Minibinder design against a Pasteurellaceae plasmid stabilization protein

The site on this plasmid stabilization protein posed a mixed chemical problem. A strand and adjoining helices exposed aliphatic and aromatic side chains, bordered by acidic and basic ones, so the 80-residue binder had to cover a greasy surface while accommodating charges at its rim. All structures and outcomes here were computed, not measured, with each effect obtained by comparing how predicted interfaces scored.

Target sequence: MAKPWVVTDKARKNIAKILDDVVEYTSHTETGIRLYNELVEKFNLIGMLPKCGKLRADQMGTREVFARSYRIVYQEFDDHIKILTVIHSRQFYPPRVKR

Starting binder: MERFKEEELDYEELKKADPQYGLKFYILARFLVRYAIVSGEEIRELIRAFLDISRYSKNKSREFRRIFQRMKRLLRENPQ

Modelled complex:
């Protein structure tokens, strides 16, 4: 049985901002909904396989996985997964011209 | 009630009702409100329906999915 996941307030705000940016860039809410679904698929996978993520050296007990270029940082507890942060990967391209 | 502002969405209440479906509802509702796809009355109705499902429904997953399908349909039919 997969562990349920919850997001922290920080992760919720991270997710909302990421989706807002994607929708603004593409002008289509469907792109934001699709990305949200991909993030949740990863959250569910983490619930099924809590040790699937790479251990983080800078914060004991946390792991990370990726959905597209987004880093999902999480912590496993006995009865649930806590999604701590969702941020764009540090893999950088030439500076973005906005939008 | 003419309009509803994004800041009026009470994420803590939605999360308390259901941590996972509350997040999905919050995300979809933010888009509906940001792009003025629904009136203030309509979004308050959706919020009430969500909370009622969490409080009273014996088929929460099915009923939540139905609300989400409605919200997604509204977004698709009113592109920005």
């Amino acid at each position: 049985m997969a562990k349920p996941w919850v997001v922290t307030d920080k992760a919720r705000k991270n997710i909302a901002k990421i989706l807002d940016d994607v929708v603004e860039y593409t002008s289509h809410t469907e792109t934001g909904i699709r990305l949200y679904n991909e993030l949740v698929e990863k959250f569910n996978l983490i619930g099924m396989l809590p040790k699937c993520g790479k251990l983080r050296a800078d914060q004991m007990g946390t792991r990370e996985v990726f959905a597209r270029s987004y880093r999902i940082v999480y912590q496993e507890f006995d009865d649930h997964i806590k999604i701590l942060t969702v941020i764009h990967s540090r893999q950088f391209y030439p500076p973005r011209v906005k939008r | 009630m003419e309009r509803f502002k994004e800041e009026e969405l009470d994420y803590e209440e939605l999360k308390k009702a259901d941590p996972q479906y509350g997040l999905k509802f919050y995300i979809l509702a933010r888009f509906l409100v940001r792009y003025a796809i629904v009136s203030g009355e309509e979004i308050r109705e959706l919020i009430r329906a969500f909370l009622d499902i969490s409080r009273y429904s014996k088929n929460k997953s099915r009923e939540f999915r139905r609300i989400f399908q409605r919200m997604k349909r509204l977004l698709r039919e009113n592109p920005q």

The starting binder, which served as the first baseline, made most of its contacts through helix 2, with smaller contributions from helices 1 and 4. Each mutant was built on the baseline, the best design so far, and compared with it. Substitutions always refer to the binder.

1. Leu23Met/Phe31Trp/Arg34Tyr scored far below the baseline. In helix 2, Leu23 had rested on target Trp5, Val7 and Tyr36, Phe31 had covered target Leu19, Val23 and Thr29, and Arg34 had paired with target Asp20. The mutant could not be placed reliably. Lost charge or added bulk may have been responsible.

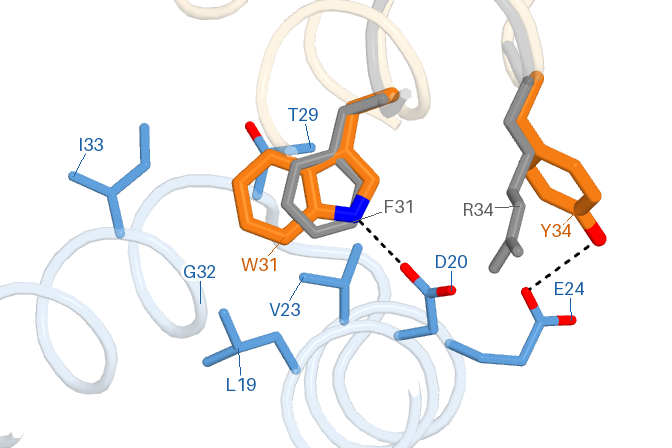
Phe31Trp and Arg34Tyr near target Leu19, Asp20 and Val23, with old side chains in gray, new ones in orange and target residues in blue. The close-ups each come from a single predicted structure, whose polar contacts are dashed; the discussion ignores those that don't recur across predictions.

2. Tyr11Trp improved predicted binding. In helix 1, tyrosine had lain against target Arg12 alone, whereas tryptophan also reached target Val7. The larger ring probably buried more nonpolar surface by spanning the target's helix and strand. This became the baseline.

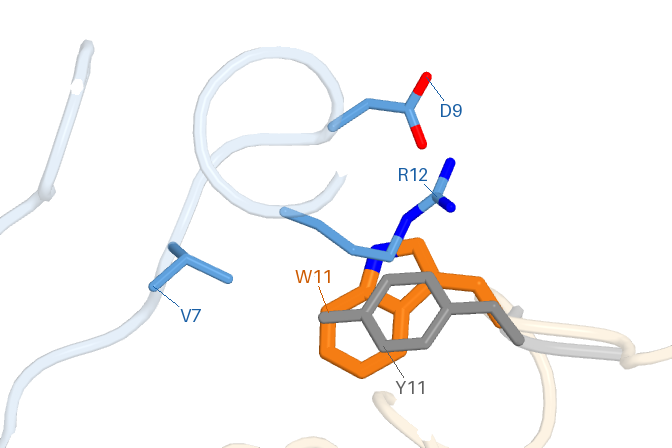
Tyr11Trp beside target Val7, Asp9 and Arg12.

3. With Lys24His/Arg30Gln, predicted affinity decreased sharply. His24 still hydrogen-bonded to target Tyr36 and added contacts with target Trp5 and Val40. Gln30, however, only grazed target Ala16 and Asp20, where arginine had packed and formed a salt bridge. Losing that charge pair was the likelier cause.

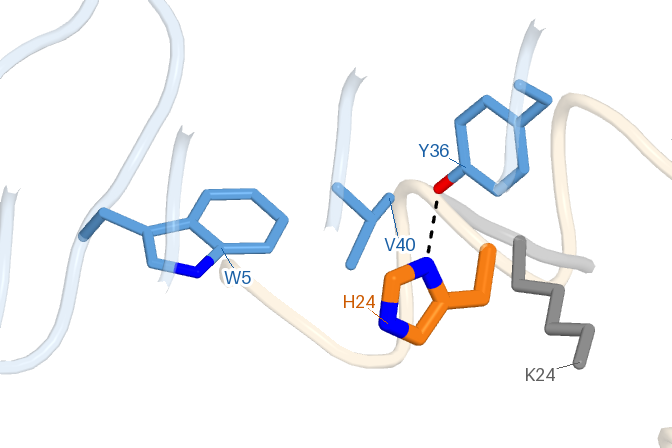
Lys24His with target Trp5, Tyr36 and Val40.

4. Phe31Lys was predicted to bind much more weakly. The ring had covered target Leu19 and Val23, and no dependable binding mode emerged with lysine. This single substitution suggested that the hydrophobic patch could not accommodate a charged amine.

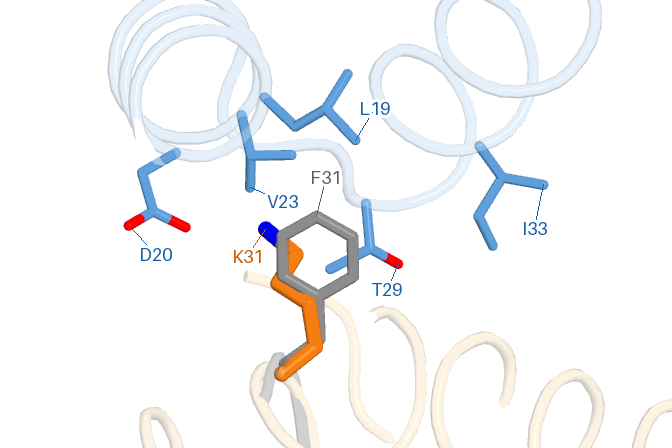
Phe31Lys, overlaid on the baseline pose, near target Leu19 and Val23.

5. Leu23His/Phe31Tyr/Ile67Leu fell far below the baseline. His23 hydrogen-bonded to target Tyr36 but lost target Trp5, while Tyr31 hydrogen-bonded to target Asp20 but left target Leu19. Position 67, in helix 4, had no consistent contact either way. Binder Ile27 and Arg30 also lost target Ala16. The new polar bonds apparently did not repay the lost packing.

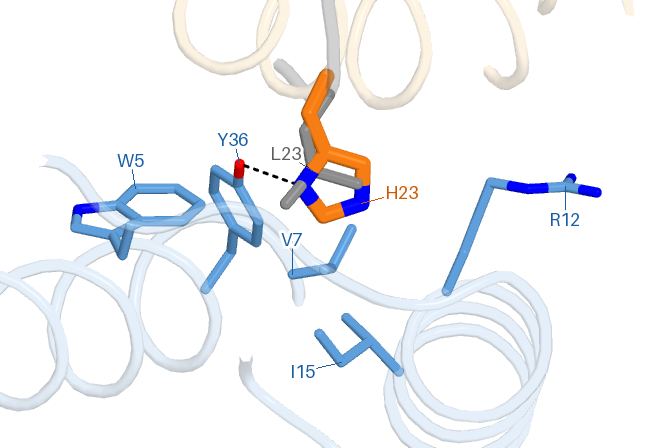
Leu23His among target Trp5, Val7, Ile15 and Tyr36.

6. Gln20Asn/Arg30Asn/Arg34Leu greatly reduced predicted binding. Gln20, in helix 2, had leaned on target Trp5, and both arginines had formed salt bridges with target Asp20. The mutant's placement was uncertain, plausibly because neither replacement for arginine could balance that carboxylate.

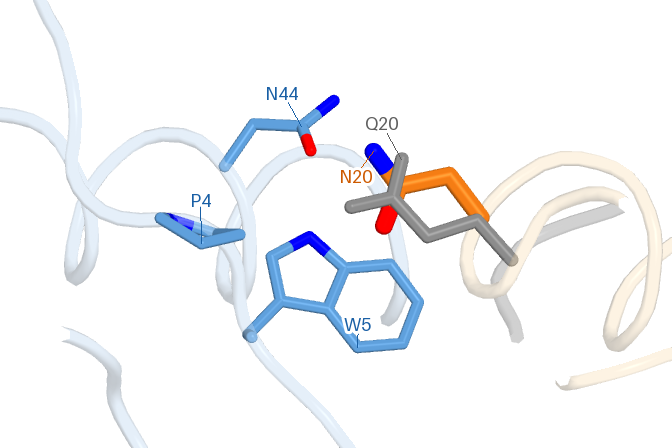
Gln20Asn near target Pro4 and Trp5.

7. Leu75Asp caused a large decrease in predicted affinity. Leu75, in helix 4, had only brushed target Thr29 and Ile33, yet the mutant had no convincing pose. Such light contacts did not explain the drop. A carboxylate may have been unwelcome near target Ile33 and Glu30, or may have disturbed the binder's own fold.

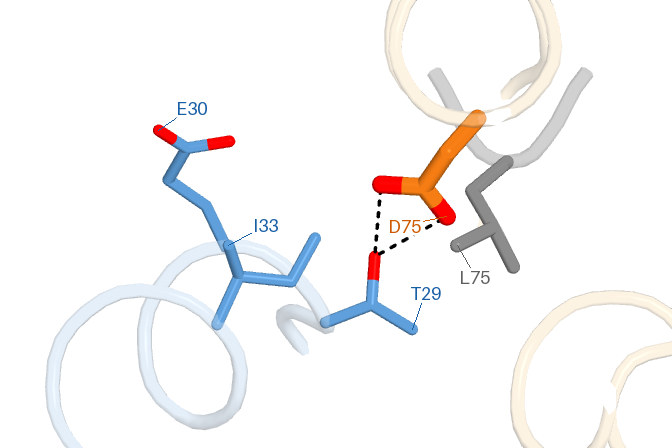
Leu75Asp near target Thr29, Glu30 and Ile33.

8. Lys15Val/Gln20Arg/Leu23Ile scored well below the baseline, by a large margin. The binder adopted a different pose, in which Val15 of helix 1, a position previously without stable contacts, met target Tyr36. Arg20 lost target Trp5, and Ile23 exchanged target Trp5 and Val7 for Ile33. Releasing the target's strand may have been costly.

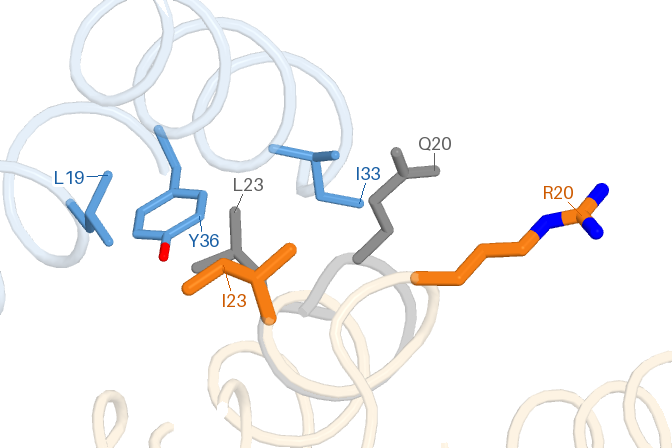
Leu23Ile and Gln20Arg near target Leu19, Ile33 and Tyr36, with the old binder overlaid on the new pose.

9. For Trp11Gln/Tyr35Met/Leu75Gln, predicted binding was strongly reduced. The mutant gave up the ring on target Val7 and Arg12, the helix 2 ring on target Val23 and Thr29, and the leucine near target Ile33. No reliable complex was obtained, perhaps because both ends of the interface lost packing together.

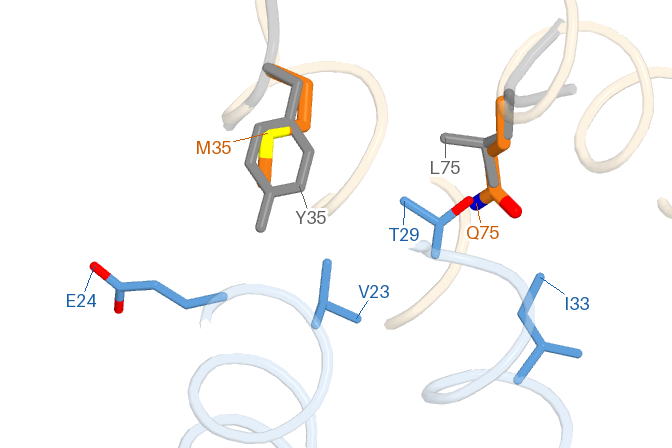
Tyr35Met and Leu75Gln, overlaid on the baseline pose, near target Val23, Thr29 and Ile33.

10. Trp11Tyr/Gln20Glu/Lys72Arg was predicted to bind far more weakly. Glu20 stayed on target Trp5, and Arg72, in helix 4, packed against target Ile33 and gained a salt bridge to target Glu30. Tyr11 lost target Val7, reversing the gain of mutant 2. That probably contributed, although the contacts did not account for so large a drop.

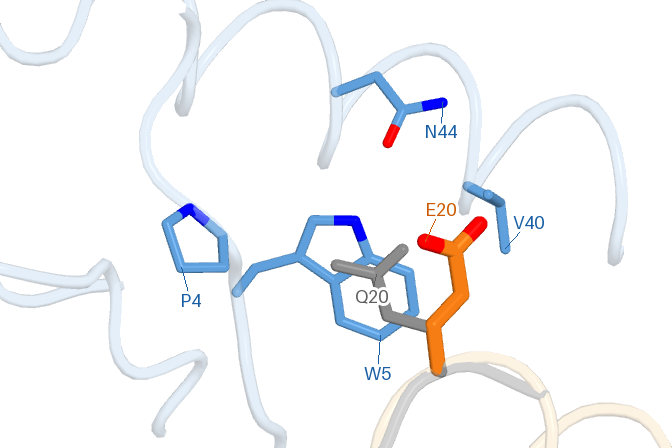
Gln20Glu with target Pro4, Trp5, Val40 and Asn44.

11. Tyr26Trp/Ile27Val/Phe31Met increased predicted affinity. Along helix 2, Trp26 gave up a hydrogen bond to target Arg12 but still lay against it and reached target Ala16. The smaller Val27 released Ala16 while keeping target Leu19 and Tyr36. Met31 held Leu19 and traded target Val23 for Gly32. Binder Leu23 also gained target Arg12, and Leu75 engaged target Thr29. A flexible methionine may have let the helix settle closer, but no substitution could be credited alone. All three were carried forward.

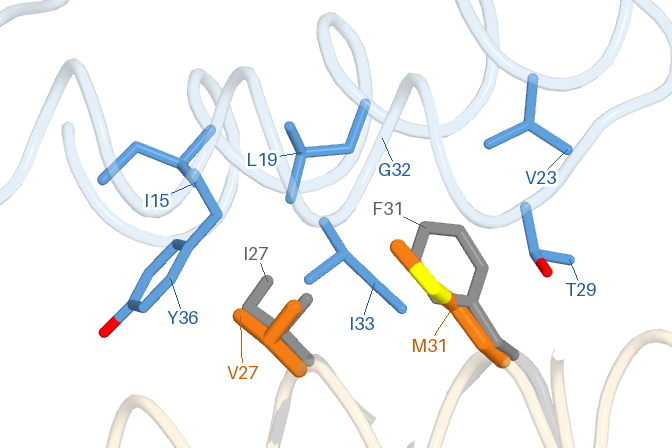
Phe31Met and Ile27Val with target Leu19, Val23, Gly32 and Tyr36.

12. Lys24Arg/Trp26Tyr/Met31Leu scored far below the new baseline. Arg24 kept target Tyr36 and added a hydrogen bond to target Asn37, while Tyr26 regained its bond to target Arg12 but lost Ala16. Leu31 left target Leu19 and Gly32, and binder Leu23 and Tyr35 each lost a contact. Branched leucine may have been unable to reach where methionine did.

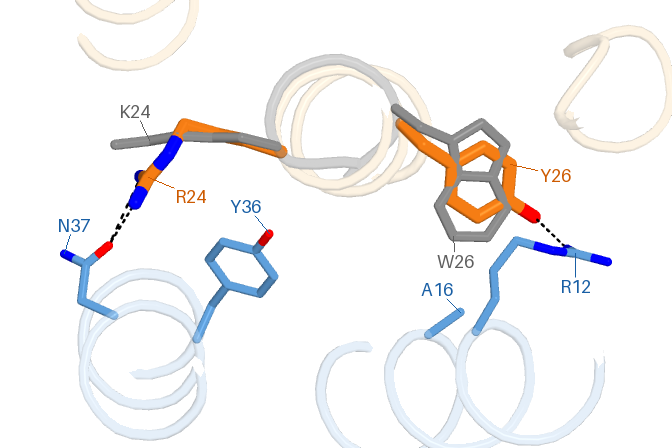
Lys24Arg and Trp26Tyr with target Arg12, Ala16, Tyr36 and Asn37.

13. Tyr35Phe alone reduced predicted binding sharply. The ring stayed on target Val23 but lost target Thr29. Only a hydroxyl had been removed, suggesting that it suited this acidic rim, although it had made no steady hydrogen bond in the baseline.

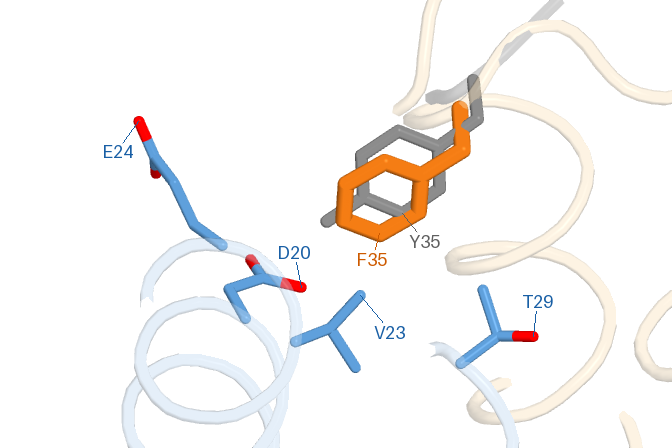
Tyr35Phe beside target Asp20, Val23, Glu24 and Thr29.

14. Predicted affinity also decreased greatly with Tyr35Phe/Lys72Ile/Pro79Val. Ile72 kept target Ile33, and Val79, in the terminal loop, settled against target Thr29, but binder Leu28 lost Ile33. Phe35 retained both target Val23 and Thr29 this time, so the missing hydroxyl was a likelier shared cause than lost Thr29 packing.

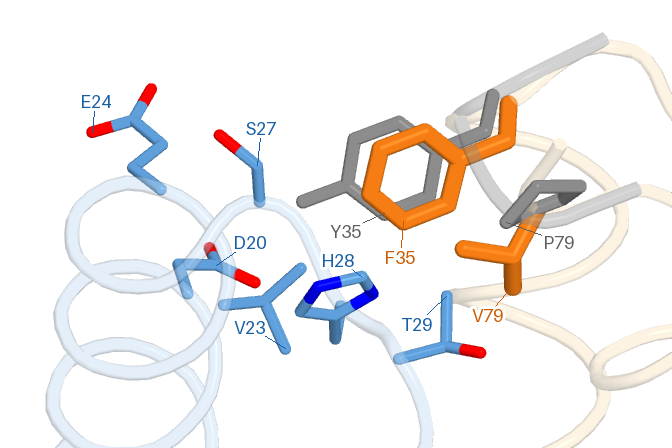
Tyr35Phe and Pro79Val near target Val23, Glu24, His28 and Thr29.

15. Lys24Val/Arg30Ile/Arg34Lys was predicted to bind much more weakly. Lys24 had engaged target Tyr36, Arg30 had paired with target Asp20, and Arg34 had bridged target Asp20 and Glu24. The mutant's binding mode was unresolved. One lysine may have been a poor stand-in for two guanidinium groups, though Val24 could also have contributed.

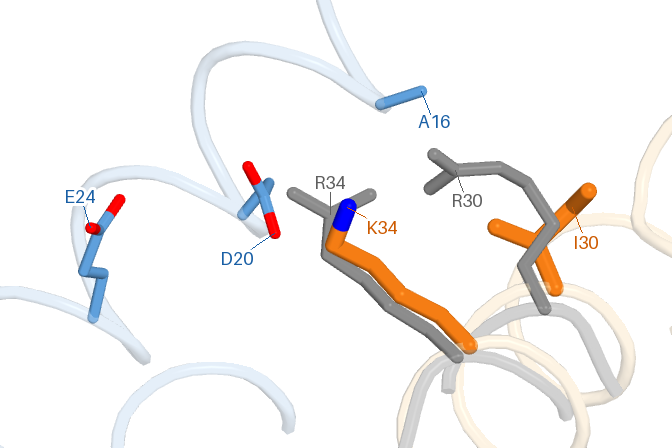
Arg34Lys and Arg30Ile near target Ala16, Asp20 and Glu24.

16. Lys15Glu/Lys24Thr scored above the baseline. Glu15 only grazed target Val7, while Thr24 kept the packing and backbone hydrogen bond with target Tyr36 and added a second bond to it. Binder Met31 gained target Ile33, and Tyr35 now hydrogen-bonded to target Asp20 and Glu24. Binder Glu12 no longer sat near the like charge of target Asp9, although Leu75 lost its backbone bond to target Thr29. A short hydroxyl side chain probably suited Tyr36, but the two effects were not separated. Both substitutions were kept.

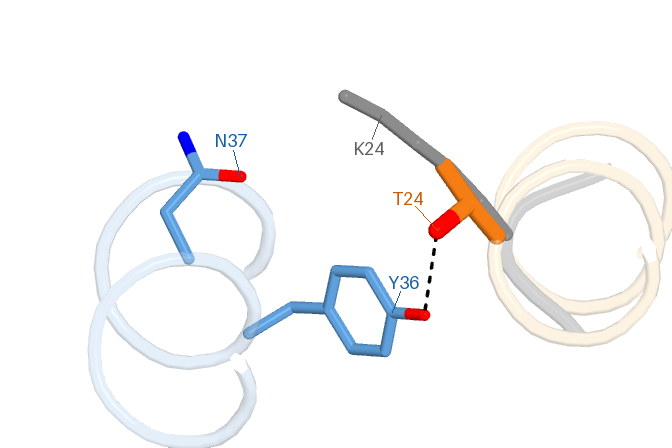
Lys24Thr with target Tyr36 and Asn37.

Mutant 16 was the best design overall, carrying Tyr11Trp/Lys15Glu/Lys24Thr/Tyr26Trp/Ile27Val/Phe31Met. It scored far above the starting binder, and its interface was predicted with confidence.

Final binder: MERFKEEELDWEELEKADPQYGLTFWVLARMLVRYAIVSGEEIRELIRAFLDISRYSKNKSREFRRIFQRMKRLLRENPQ

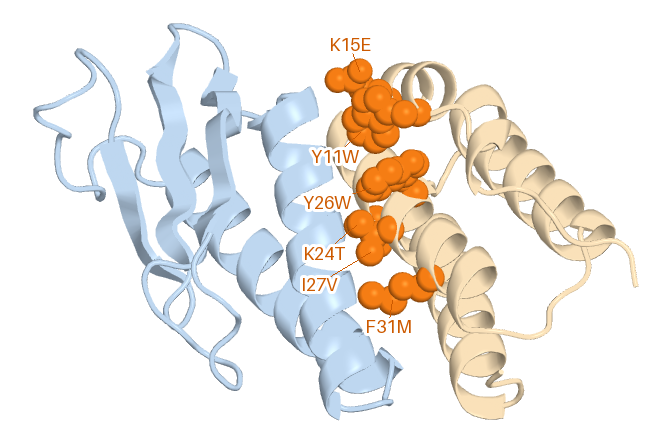
The final complex, with the target in pale blue, the binder in pale orange and side chains differing from the start as orange spheres.

The predictions favored a nonpolar stripe along binder helix 2: Leu23 on target Trp5, Val7 and Tyr36, Val27 on target Leu19 and Tyr36, Leu28 on target Ile33, and Met31 on target Leu19, Gly32 and Ile33. Tryptophans at binder positions 11 and 26 covered target Arg12, while Gln20 and Thr24 supplied neutral hydrogen bonds to the target's Trp5 backbone and Tyr36. The acidic rim of target Asp20 and Glu24 was best met by binder Arg30, Arg34 and Tyr35.

Single substitutions argued against lysine at binder position 31, aspartate at 75 and removing the hydroxyl at 35. Combined substitutions argued, less directly, against replacing Leu23 or either of Arg30 and Arg34, and against trading hydrophobic packing for extra polar bonds.